# Fitting a minibinder to a BtpA/SgcQ family protein

The binder covers a target helix that is acidic at one end, basic at the other and hydrophobic in between, along with the loops beside it. This surface belongs to a bacterial BtpA/SgcQ family protein.

Target sequence: MNILEEMFGVKKPIIGMVHFPPLPGSPLYDSGGGMKKIMDITLRDTEALLEAGFDGVSFSNEGDRPYMSNVSKVTVAAMSALITEAKKVVDRPFGLSVLADPEAAISIGTAVEADFVRTFLSWVFVGDWGMVDPDAGKLQRLKASINGEFKVFANISGHTEPLGGRRLEDIARGAVKFGLADAVCLAGTTAGSEIPEEDLLMARKGSVGRPVIVGTGTTIDNIEKMLTLGDGIIMGTSVKVDGDTFKPVDKKRAKEFMEKAKHLREKLP

Starting binder sequence: LNVSDEEMNKLVYEASKRALEKRLEELSRRTGDKDLILQLIIQRIRAKKRRYGLSPEEVRELIEYMRERV

Structure prediction before any mutation:
């Protein structure tokens, strides 16, 4: 029994993303609606995912593009407030991510008593986000120093490409054995794109028995393959209105997806 | 998957082959220049070698396989 099965109480758990609309201080923030609008949207999306039968939820500041590697205190405060309120309706494991900022993710995760945090942990990545160069030694010491008890789901590939020619197997192994990650997490090369099958296989080979999470790119059409290759799935874009990352959760899409996922999961060995 | 390391390597190789076949189809829709298509496929094979640790023999086999299909 891997740590995902222990945490979620099911094999191959499906985690639904709650994407915050732009937070105060970000370029696209709607000051007319303020935090009240953000909270209303957050609760609506959270409830939609729970009603659809998702095994857990994860909160992220997806609307805060372009992402910062050192978010402001305003961002930390807003996310902590939103998650503290939203978690009151969540009867399942929950987690969070702060895009590009592992220290903020660890800090918020500790404050809200999250079950998991998805974050960059080790190695170096480059892309539209710039350079993401997490310091695993510093991050794990921070987590320990503030008694953060959440599990760490470490990103090893995705929209940000690993720098250099290092094999993906070795990057996964480094995240687990050196970085002390509890699981490894992959994303597609572009938003919503399917993760290469080779990536998932090599991540599994390198993860030293830790779970491999399909972090993006799962659709109703590829979910059987993703459930076969992965140990858990994080769902965002596919269950949004029109399949658009920046739109609300679509209850119908979410329910349809989870019904298929549950059916397929029952048929896995 | 509960498979041996050797079996995992075989799955990676076969997945790479399928991905290259799909890429060939995509390139063929955009151009008829077979020399350019082959050049781009070989570059992708070399990138897969770095990322997935394909052996020199596996790389050679993939290049020959794709050359026959361009």
């Amino acid at each position: 029994m891997n740590i995902l099965e222990e945490m979620f109480g099911v094999k191959k758990p499906i985690i639904g993303m709650v994407h915050f609309p732009p937070l105060p201080g970000s370029p696209l923030y709607d000051s007319g609606g303020g935090m009240k609008k953000i909270m209303d949207i957050t609760l609506r999306d959270t409830e939609a995912l729970l009603e659809a039968g998702f095994d857990g939820v994860s909160f992220s500041n997806e609307g805060d593009r372009p992402y910062m590697s050192n978010v402001s205190k305003v961002t930390v405060a807003a996310m902590s407030a939103l998650i503290t309120e939203a978690k009151k309706v969540v009867d399942r494991p929950f987690g969070l991510s702060v895009l590009a900022d592992p220290e903020a993710a660890i800090s918020i995760g500790t404050a809200v008593e999250a079950d998991f945090v998805r974050t960059f942990l080790s190695w170096v990545f480059v892309g539209d986000w710039g350079m993401v160069d997490p310091d695993a030694g510093k991050l794990q010491r921070l987590k320990a120093s503030i008694n953060g008890e959440f599990k760490v789901f470490a990103n090893i590939s995705g929209h940000t490409e690993p720098l250099g020619g290092r094999r993906l197997e070795d990057i996964a192994r480094g995240a687990v054995k050196f970085g002390l990650a509890d699981a490894v997490c992959l994303a597609g090369t572009t938003a919503g794109s399917e993760i290469p099958e080779e990536d998932l296989l090599m991540a599994r080979k390198g993860s030293v028995g830790r779970p491999v999470i399909v972090g993006t790119g799962t659709t109703i059409d590829n979910i059987e393959k993703m459930l076969t290759l992965g140990d858990g799935i994080i769902m965002g874009t596919s269950v949004k209105v029109d399949g658009d990352t920046f739109k609300p959760v679509d209850k119908k899409r979410a329910k349809e997806f989870m019904e298929k996922a549950k059916h397929l999961r029952e048929k896995l060995p | 998957l509960n498979v041996s390391d050797e079996e995992m390597n075989k799955l990676v190789y076969e997945a790479s082959k399928r991905a290259l076949e799909k890429r060939l189809e995509e390139l063929s829709r955009r151009t008829g220049d077979k020399d350019l298509i082959l050049q781009l496929i070989i570059q992708r094979i070399r990138a897969k070698k770095r990322r997935y640790g394909l052996s020199p023999e596996e790389v050679r086999e993939l290049i020959e396989y794709m050359r026959e299909r361009v």

The binder has 70 residues, so every higher residue number here belongs to the target. Its first helix lies along the target helix, from Lys205 past Leu201 and Met202 to Glu197 and Glu198. Its second helix brings Lys48, Arg51 and Tyr52 to the acidic region around Glu198 and Asp199.

Nothing here is measured in a laboratory: the structures and the effect of each change are computed predictions. Each mutant is made from the best design so far, the incumbent, and compared with it.

## The hydrophobic patch and its acidic neighbours

What happens with Leu11Asn/Arg51Leu? Leu11 rests on the target's Leu201. Arg51 forms salt bridges with Glu161 and Asp199, and lies against Leu168, with which it shares a backbone hydrogen bond.

The pair is predicted to be very harmful, and the binder can no longer be placed reliably. Making a hydrophobic contact polar could be responsible, as could removing a positive charge from between acids.

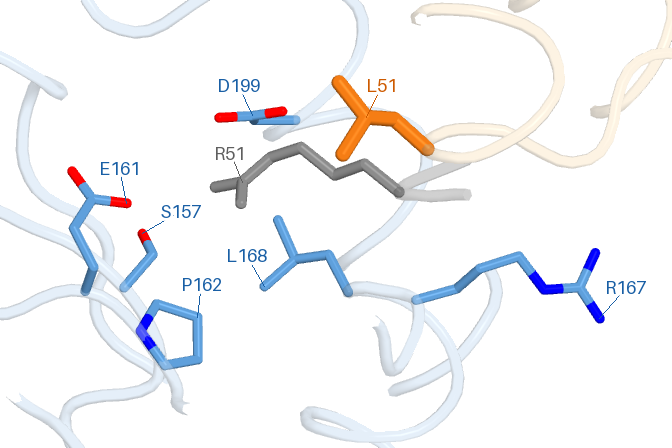
Arg51Leu near target Glu161, Leu168 and Asp199, with the old side chain in gray, the new one in orange and target residues in blue. These views use one predicted model apiece and draw its polar contacts as dashes; the discussion ignores those that don't recur across predictions.

How does the binder respond to the smaller side chains of Met8Ala/Leu11Ala/Arg18Ser? Met8 covers the target's Leu201, Arg204 and Lys205, Leu11 also meets Leu201, and Arg18 pairs with Glu197.

This trimming is predicted to be severely harmful, leaving no trustworthy arrangement of the complex. The first helix probably gives up too much hydrophobic surface, charge pairing or both.

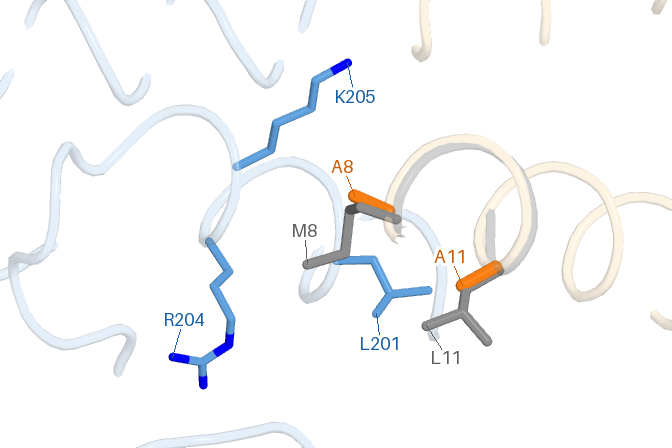
Met8Ala/Leu11Ala beside target Leu201, Arg204 and Lys205.

What about Met8Val/Lys49Ala? It changes the same methionine over Leu201, Arg204 and Lys205, plus a lysine with no lasting target contact.

This mutant is predicted to be helpful and becomes the incumbent. Val8 keeps Leu201 and Lys205 but no longer reaches Arg204, while Ala49 finds no partner. Valine evidently supplies enough hydrophobic cover, although the contacts do not explain the gain.

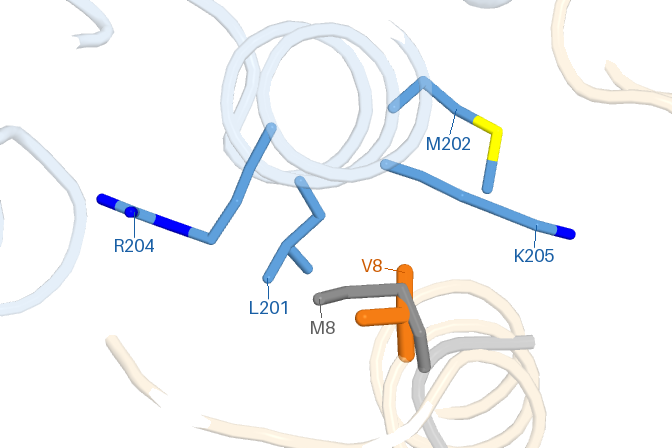
Met8Val among target Leu201, Met202, Arg204 and Lys205.

Where does Asp5Glu/Ser16Arg/Arg51Thr lead? Asp5 leans on the target's Lys205, and Ser16 hydrogen-bonds to Glu198. In this incumbent, Arg51 holds Leu168 and Asp199.

The combination is predicted to be strongly harmful, and the binder's position becomes uncertain. Threonine has neither arginine's reach nor its charge. An arginine at position 16 might attract Glu198, but it could also crowd a space that suits serine.

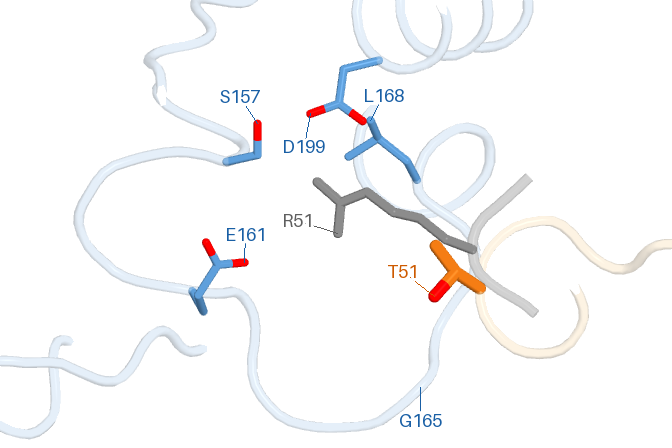
An overlay of Arg51Thr near target Glu161, Leu168 and Asp199.

## The binder's N-terminus and the edges of the site

What does Leu1Met/Asn9Asp/Ser28Arg do? Leu1 touches the target's Arg204, Asn9 hydrogen-bonds to Lys205, and Ser28 has no regular partner on the target.

It is predicted to be harmless, faring about the same as the incumbent, and is not carried forward. Met1 reaches Thr228 as well as Arg204, and Asp9 forms a salt bridge with Lys205. Additional contacts need not add up to a better design.

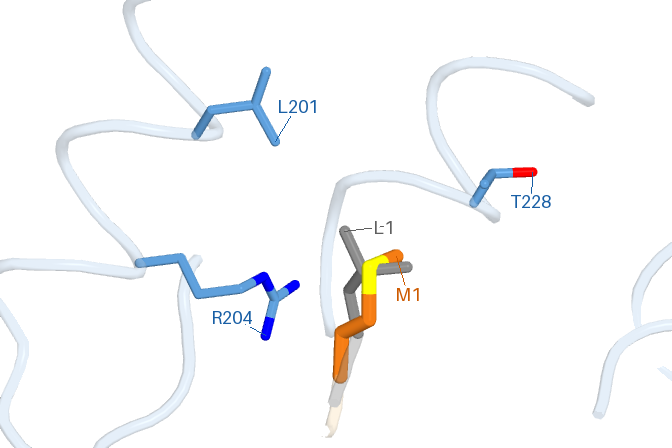
Leu1Met beside target Leu201, Arg204 and Thr228.

How does Leu1Trp/Ser16Asn/Gly53Asp compare? It enlarges the leucine on Arg204, the serine bonded to Glu198 and a loop glycine that grazes the target's Arg167.

These edits are predicted to be very harmful. Trp1 lies on Leu201 and Arg204, Asp53 forms a salt bridge with Arg167, and the binder's Arg50 gains a backbone hydrogen bond to Arg167. However, Asn16 hardly meets Glu198, and the first helix loses the packing of Asp5 on Lys205, Val8 on Leu201 and Val12 on Glu198. The new contacts at the edges seem to come at the expense of central ones.

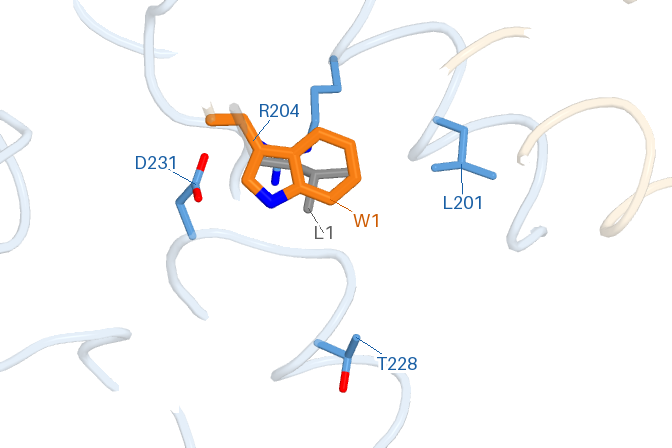
An overlay of Leu1Trp near target Leu201, Arg204, Thr228 and Asp231.

## The second helix and Asp199

What follows from Ser16Lys/Lys48His/Arg51Gln? Ser16 and Lys48 both engage the target's Glu198, by a hydrogen bond and a salt bridge respectively, while Arg51 meets Leu168 and Asp199.

The mutant is predicted to be highly harmful, with no dependable binding geometry. Glutamine is neutral and histidine mostly so, which probably costs the second helix its salt bridges. A new lysine on the first helix does not appear to compensate.

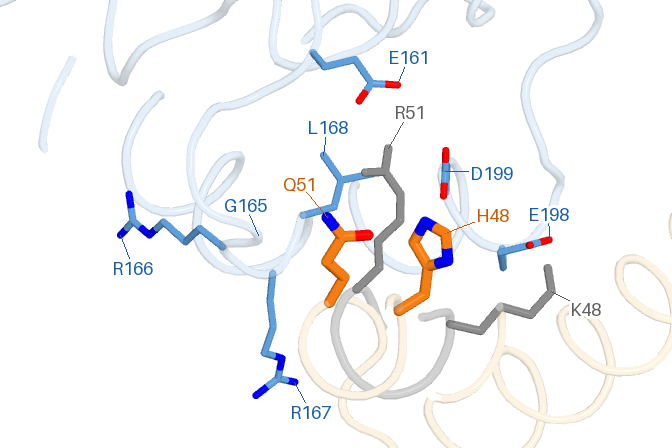
Lys48His/Arg51Gln near target Glu161, Leu168, Glu198 and Asp199.

What if one side chain shrinks and another grows, as in Leu1Ala/Tyr52Trp? Leu1 sits against Arg204. Tyr52 nestles against the target's Glu198, Asp199 and Met202 and hydrogen-bonds to Asp199.

The exchange is predicted to be severely harmful, and no clear placement emerges. Tryptophan is aromatic too, but its bulk and differently positioned hydrogen-bond donor may not fit. Shortening Leu1 could also contribute.

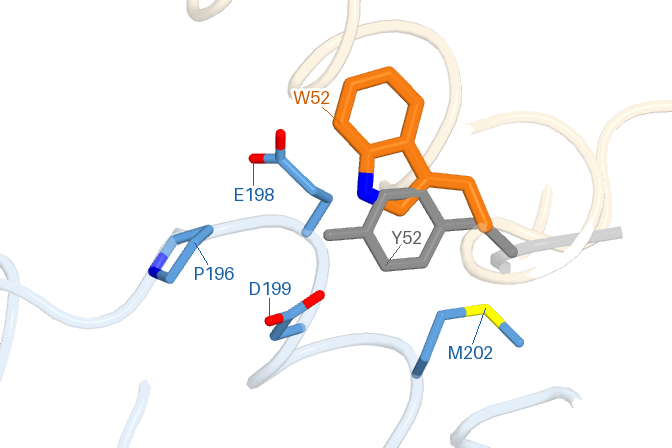
Tyr52Trp beside target Pro196, Glu198, Asp199 and Met202.

How does a smaller ring fare in Ala15Val/Tyr52His? Besides the tyrosine bonded to Asp199, this changes an alanine lying against the target's Glu197 and Glu198.

This pair is also predicted to be very harmful, leaving the complex poorly defined. Histidine may fall short of Asp199, and branched valine may be awkward in a helical position so close to the target.

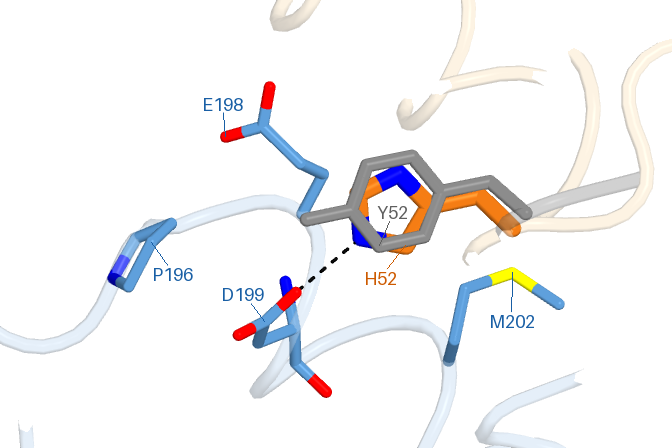
Tyr52His with target Pro196, Glu198, Asp199 and Met202.

And what of Val8Lys/Arg18Ile/Tyr52Phe? Val8 covers Leu201 and Lys205, Arg18 pairs with Glu197, and Tyr52, the partner of Asp199, keeps its ring but gives up its hydroxyl.

Together these are predicted to be strongly harmful, and the binder has no convincing position. The missing hydroxyl may matter, but so may the lost charge at position 18 or a new lysine near the target's basic Arg204 and Lys205.

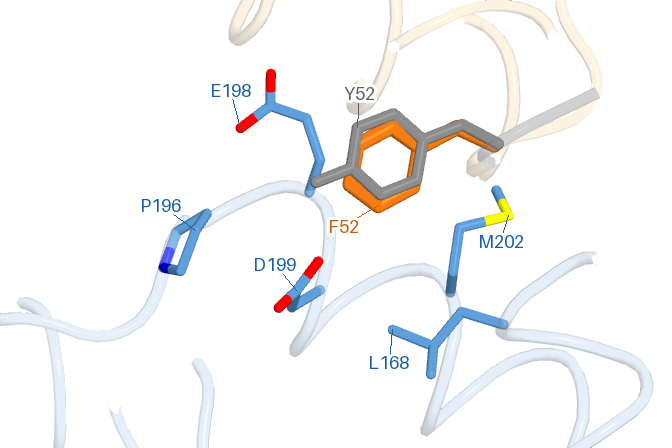
An overlay of Tyr52Phe near target Glu198, Asp199 and Met202.

## Along the target helix, from Lys205 to Glu197

What comes of Asn9Asp/Ala19Ser/Gln43Glu? Asn9 hydrogen-bonds to the target's Lys205, Ala19 only brushes Glu198, and Gln43 makes no persistent target contact.

The set is predicted to be helpful, and all three edits enter the incumbent. Asp9 forms a salt bridge with Lys205, Ser19 still just brushes Glu198, and Glu43 gains no partner. The salt bridge is a tempting explanation, but it also appears in Leu1Met/Asn9Asp/Ser28Arg without a net gain, so the accompanying edits seem to matter.

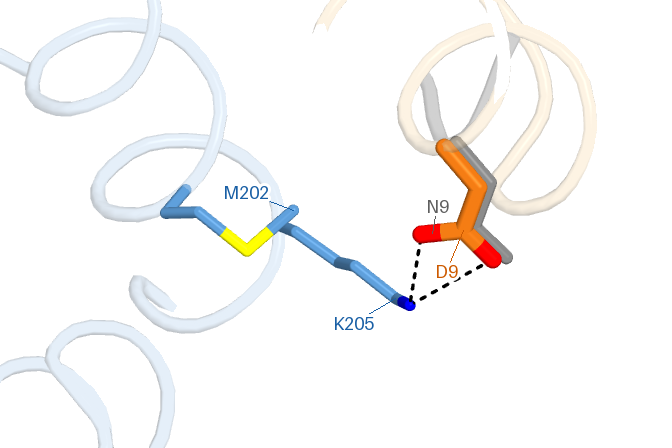
Asn9Asp beside target Met202 and Lys205.

What should we expect from Tyr13Phe/Ser16Val/Gln39Glu? Of these binder residues, only Ser16 consistently meets the target, through its hydrogen bond to Glu198.

The result is predicted to be very harmful. Val16 still presses against Glu198 but has no hydroxyl to offer, while Phe13 and Glu39 remain unengaged. A nonpolar group replacing a carboxylate's hydrogen-bond partner is the likeliest cause, though the other edits could act indirectly.

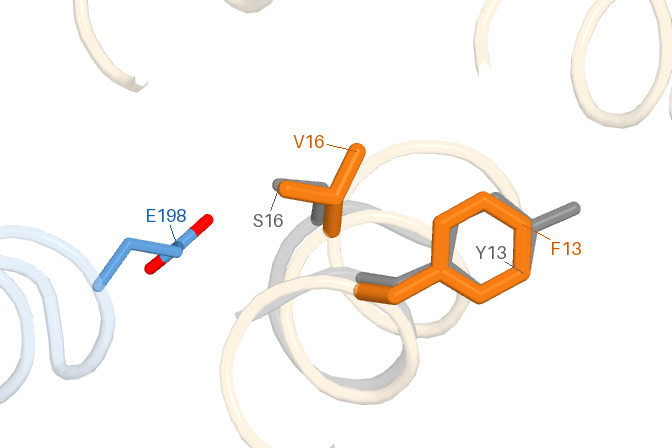
Tyr13Phe/Ser16Val shown with target Glu198.

How about Asp5Ser/Asp9Leu/Ala15Asn? Asp5 rests on the target's Lys205, Asp9 forms a salt bridge with it, and Ala15 lies against Glu197 and Glu198.

This mutant is predicted to be severely harmful, and its contacts cannot be assigned with confidence. It removes the acids beside Lys205, and asparagine, like valine earlier, may be too large for position 15.

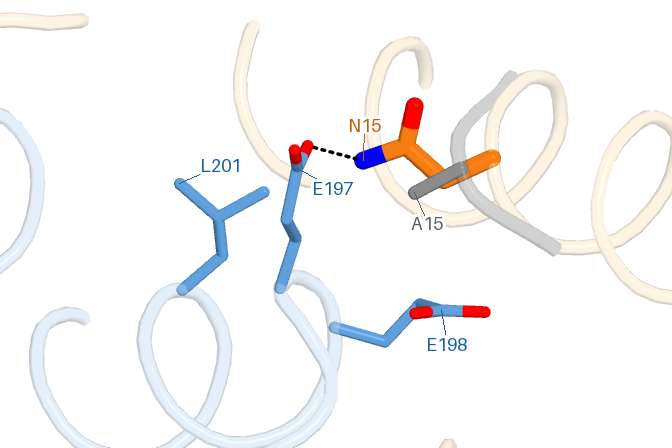
Ala15Asn near target Glu197, Glu198 and Leu201.

## Leu201, Met202 and the neighbouring loops

What is the effect of Val8Ile/Arg23Tyr/Ser55Pro? Val8 touches the target's Leu201 and Lys205, whereas Arg23 and the loop residue Ser55 have no sustained contact with it.

These edits are predicted to be helpful and are carried forward. Ile8 keeps valine's partners and regains Arg204, so its extra carbon plausibly fills the patch better. Tyr23 and Pro55 do not engage the target, but they could contribute through the binder's own fold.

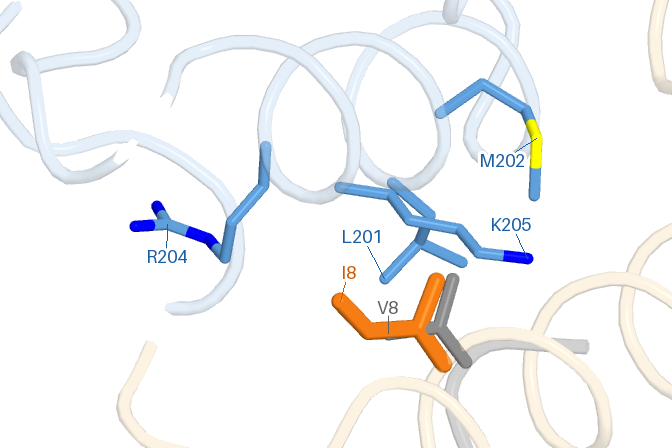
Val8Ile among target Leu201, Met202, Arg204 and Lys205.

How does Ile8Asp/Ser16Thr/Arg51Val turn out? Ile8 covers Leu201, Arg204 and Lys205, and Ser16 bonds to Glu198. Arg51 now hydrogen-bonds to the target's Ser157 as well as engaging Glu161, Leu168 and Asp199.

It is predicted to be highly harmful, with no reliable docking. Valine cannot reproduce arginine's polar network, and aspartate, despite the basic residues nearby, probably suits Leu201 poorly. Threonine keeps a hydroxyl, but its own effect cannot be separated out.

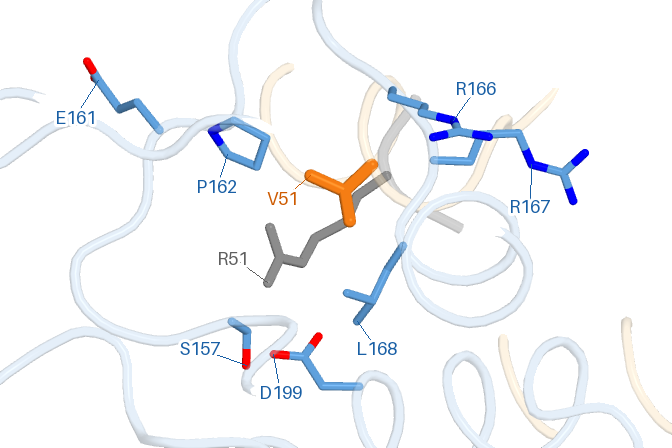
Arg51Val near target Ser157, Glu161, Leu168 and Asp199.

What does the target make of Leu11Met/Tyr52Arg? Leu11 rests on Leu201, and Tyr52 lies against Glu198 and Met202 while bonding to Asp199.

The pair is predicted to be very harmful, leaving the binder's placement unresolved. Arginine matches the local negative charge but probably cannot replace the ring's packing. The more flexible methionine may share the blame.

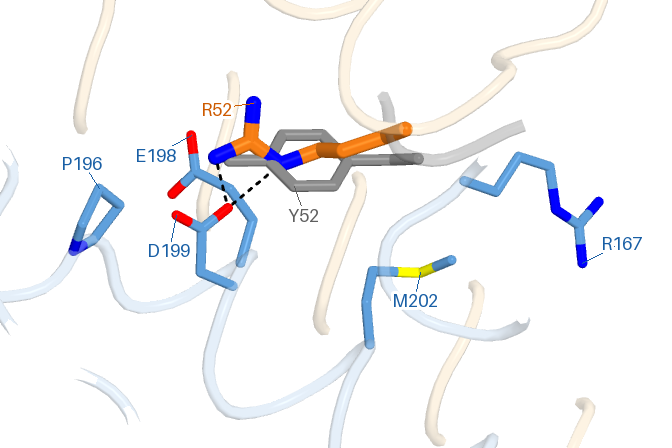
Tyr52Arg beside target Arg167, Glu198, Asp199 and Met202.

## The whole interface

The best design is the incumbent established by Val8Ile/Arg23Tyr/Ser55Pro. It differs from the start by Met8Ile/Asn9Asp/Ala19Ser/Arg23Tyr/Gln43Glu/Lys49Ala/Ser55Pro and is predicted to be far better, with a confidently modelled interface.

Final binder sequence: LNVSDEEIDKLVYEASKRSLEKYLEELSRRTGDKDLILQLIIERIRAKARRYGLPPEEVRELIEYMRERV

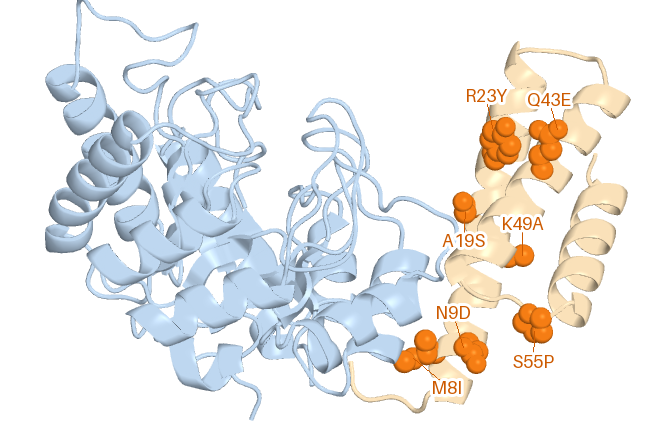
The final complex, with the target in pale blue, the binder in pale orange and side chains that differ from the start as orange spheres.

On the binder's first helix, the predictions favor hydrophobic side chains over the target's Leu201: Ile8, Leu11 and Val12. Toward the basic end, Leu1 meets Arg204, and Asp5 and Asp9 meet Lys205, though asparagine also serves at position 9. Toward the acidic end, they favor a small Ala15, the hydroxyl of Ser16 for Glu198 and the charge of Arg18 for Glu197.

On the second helix, they favor positive Lys48 beside Glu198, the long Arg51 between Glu161 and Asp199, and Tyr52 with both its ring and its hydroxyl. Every mutant that alters Leu11, Ala15, Ser16, Arg18, Arg51 or Tyr52 fares far worse, although none changes one of them alone.

The predictions thus argue against stripping positive charge from the acidic region, putting polar side chains over Leu201, enlarging positions 15 and 16, or trading central packing for contacts at the rim. The gains come from modest changes at positions 8 and 9, made alongside edits with little or no target contact, while the network around Glu198 and Asp199 stays in place.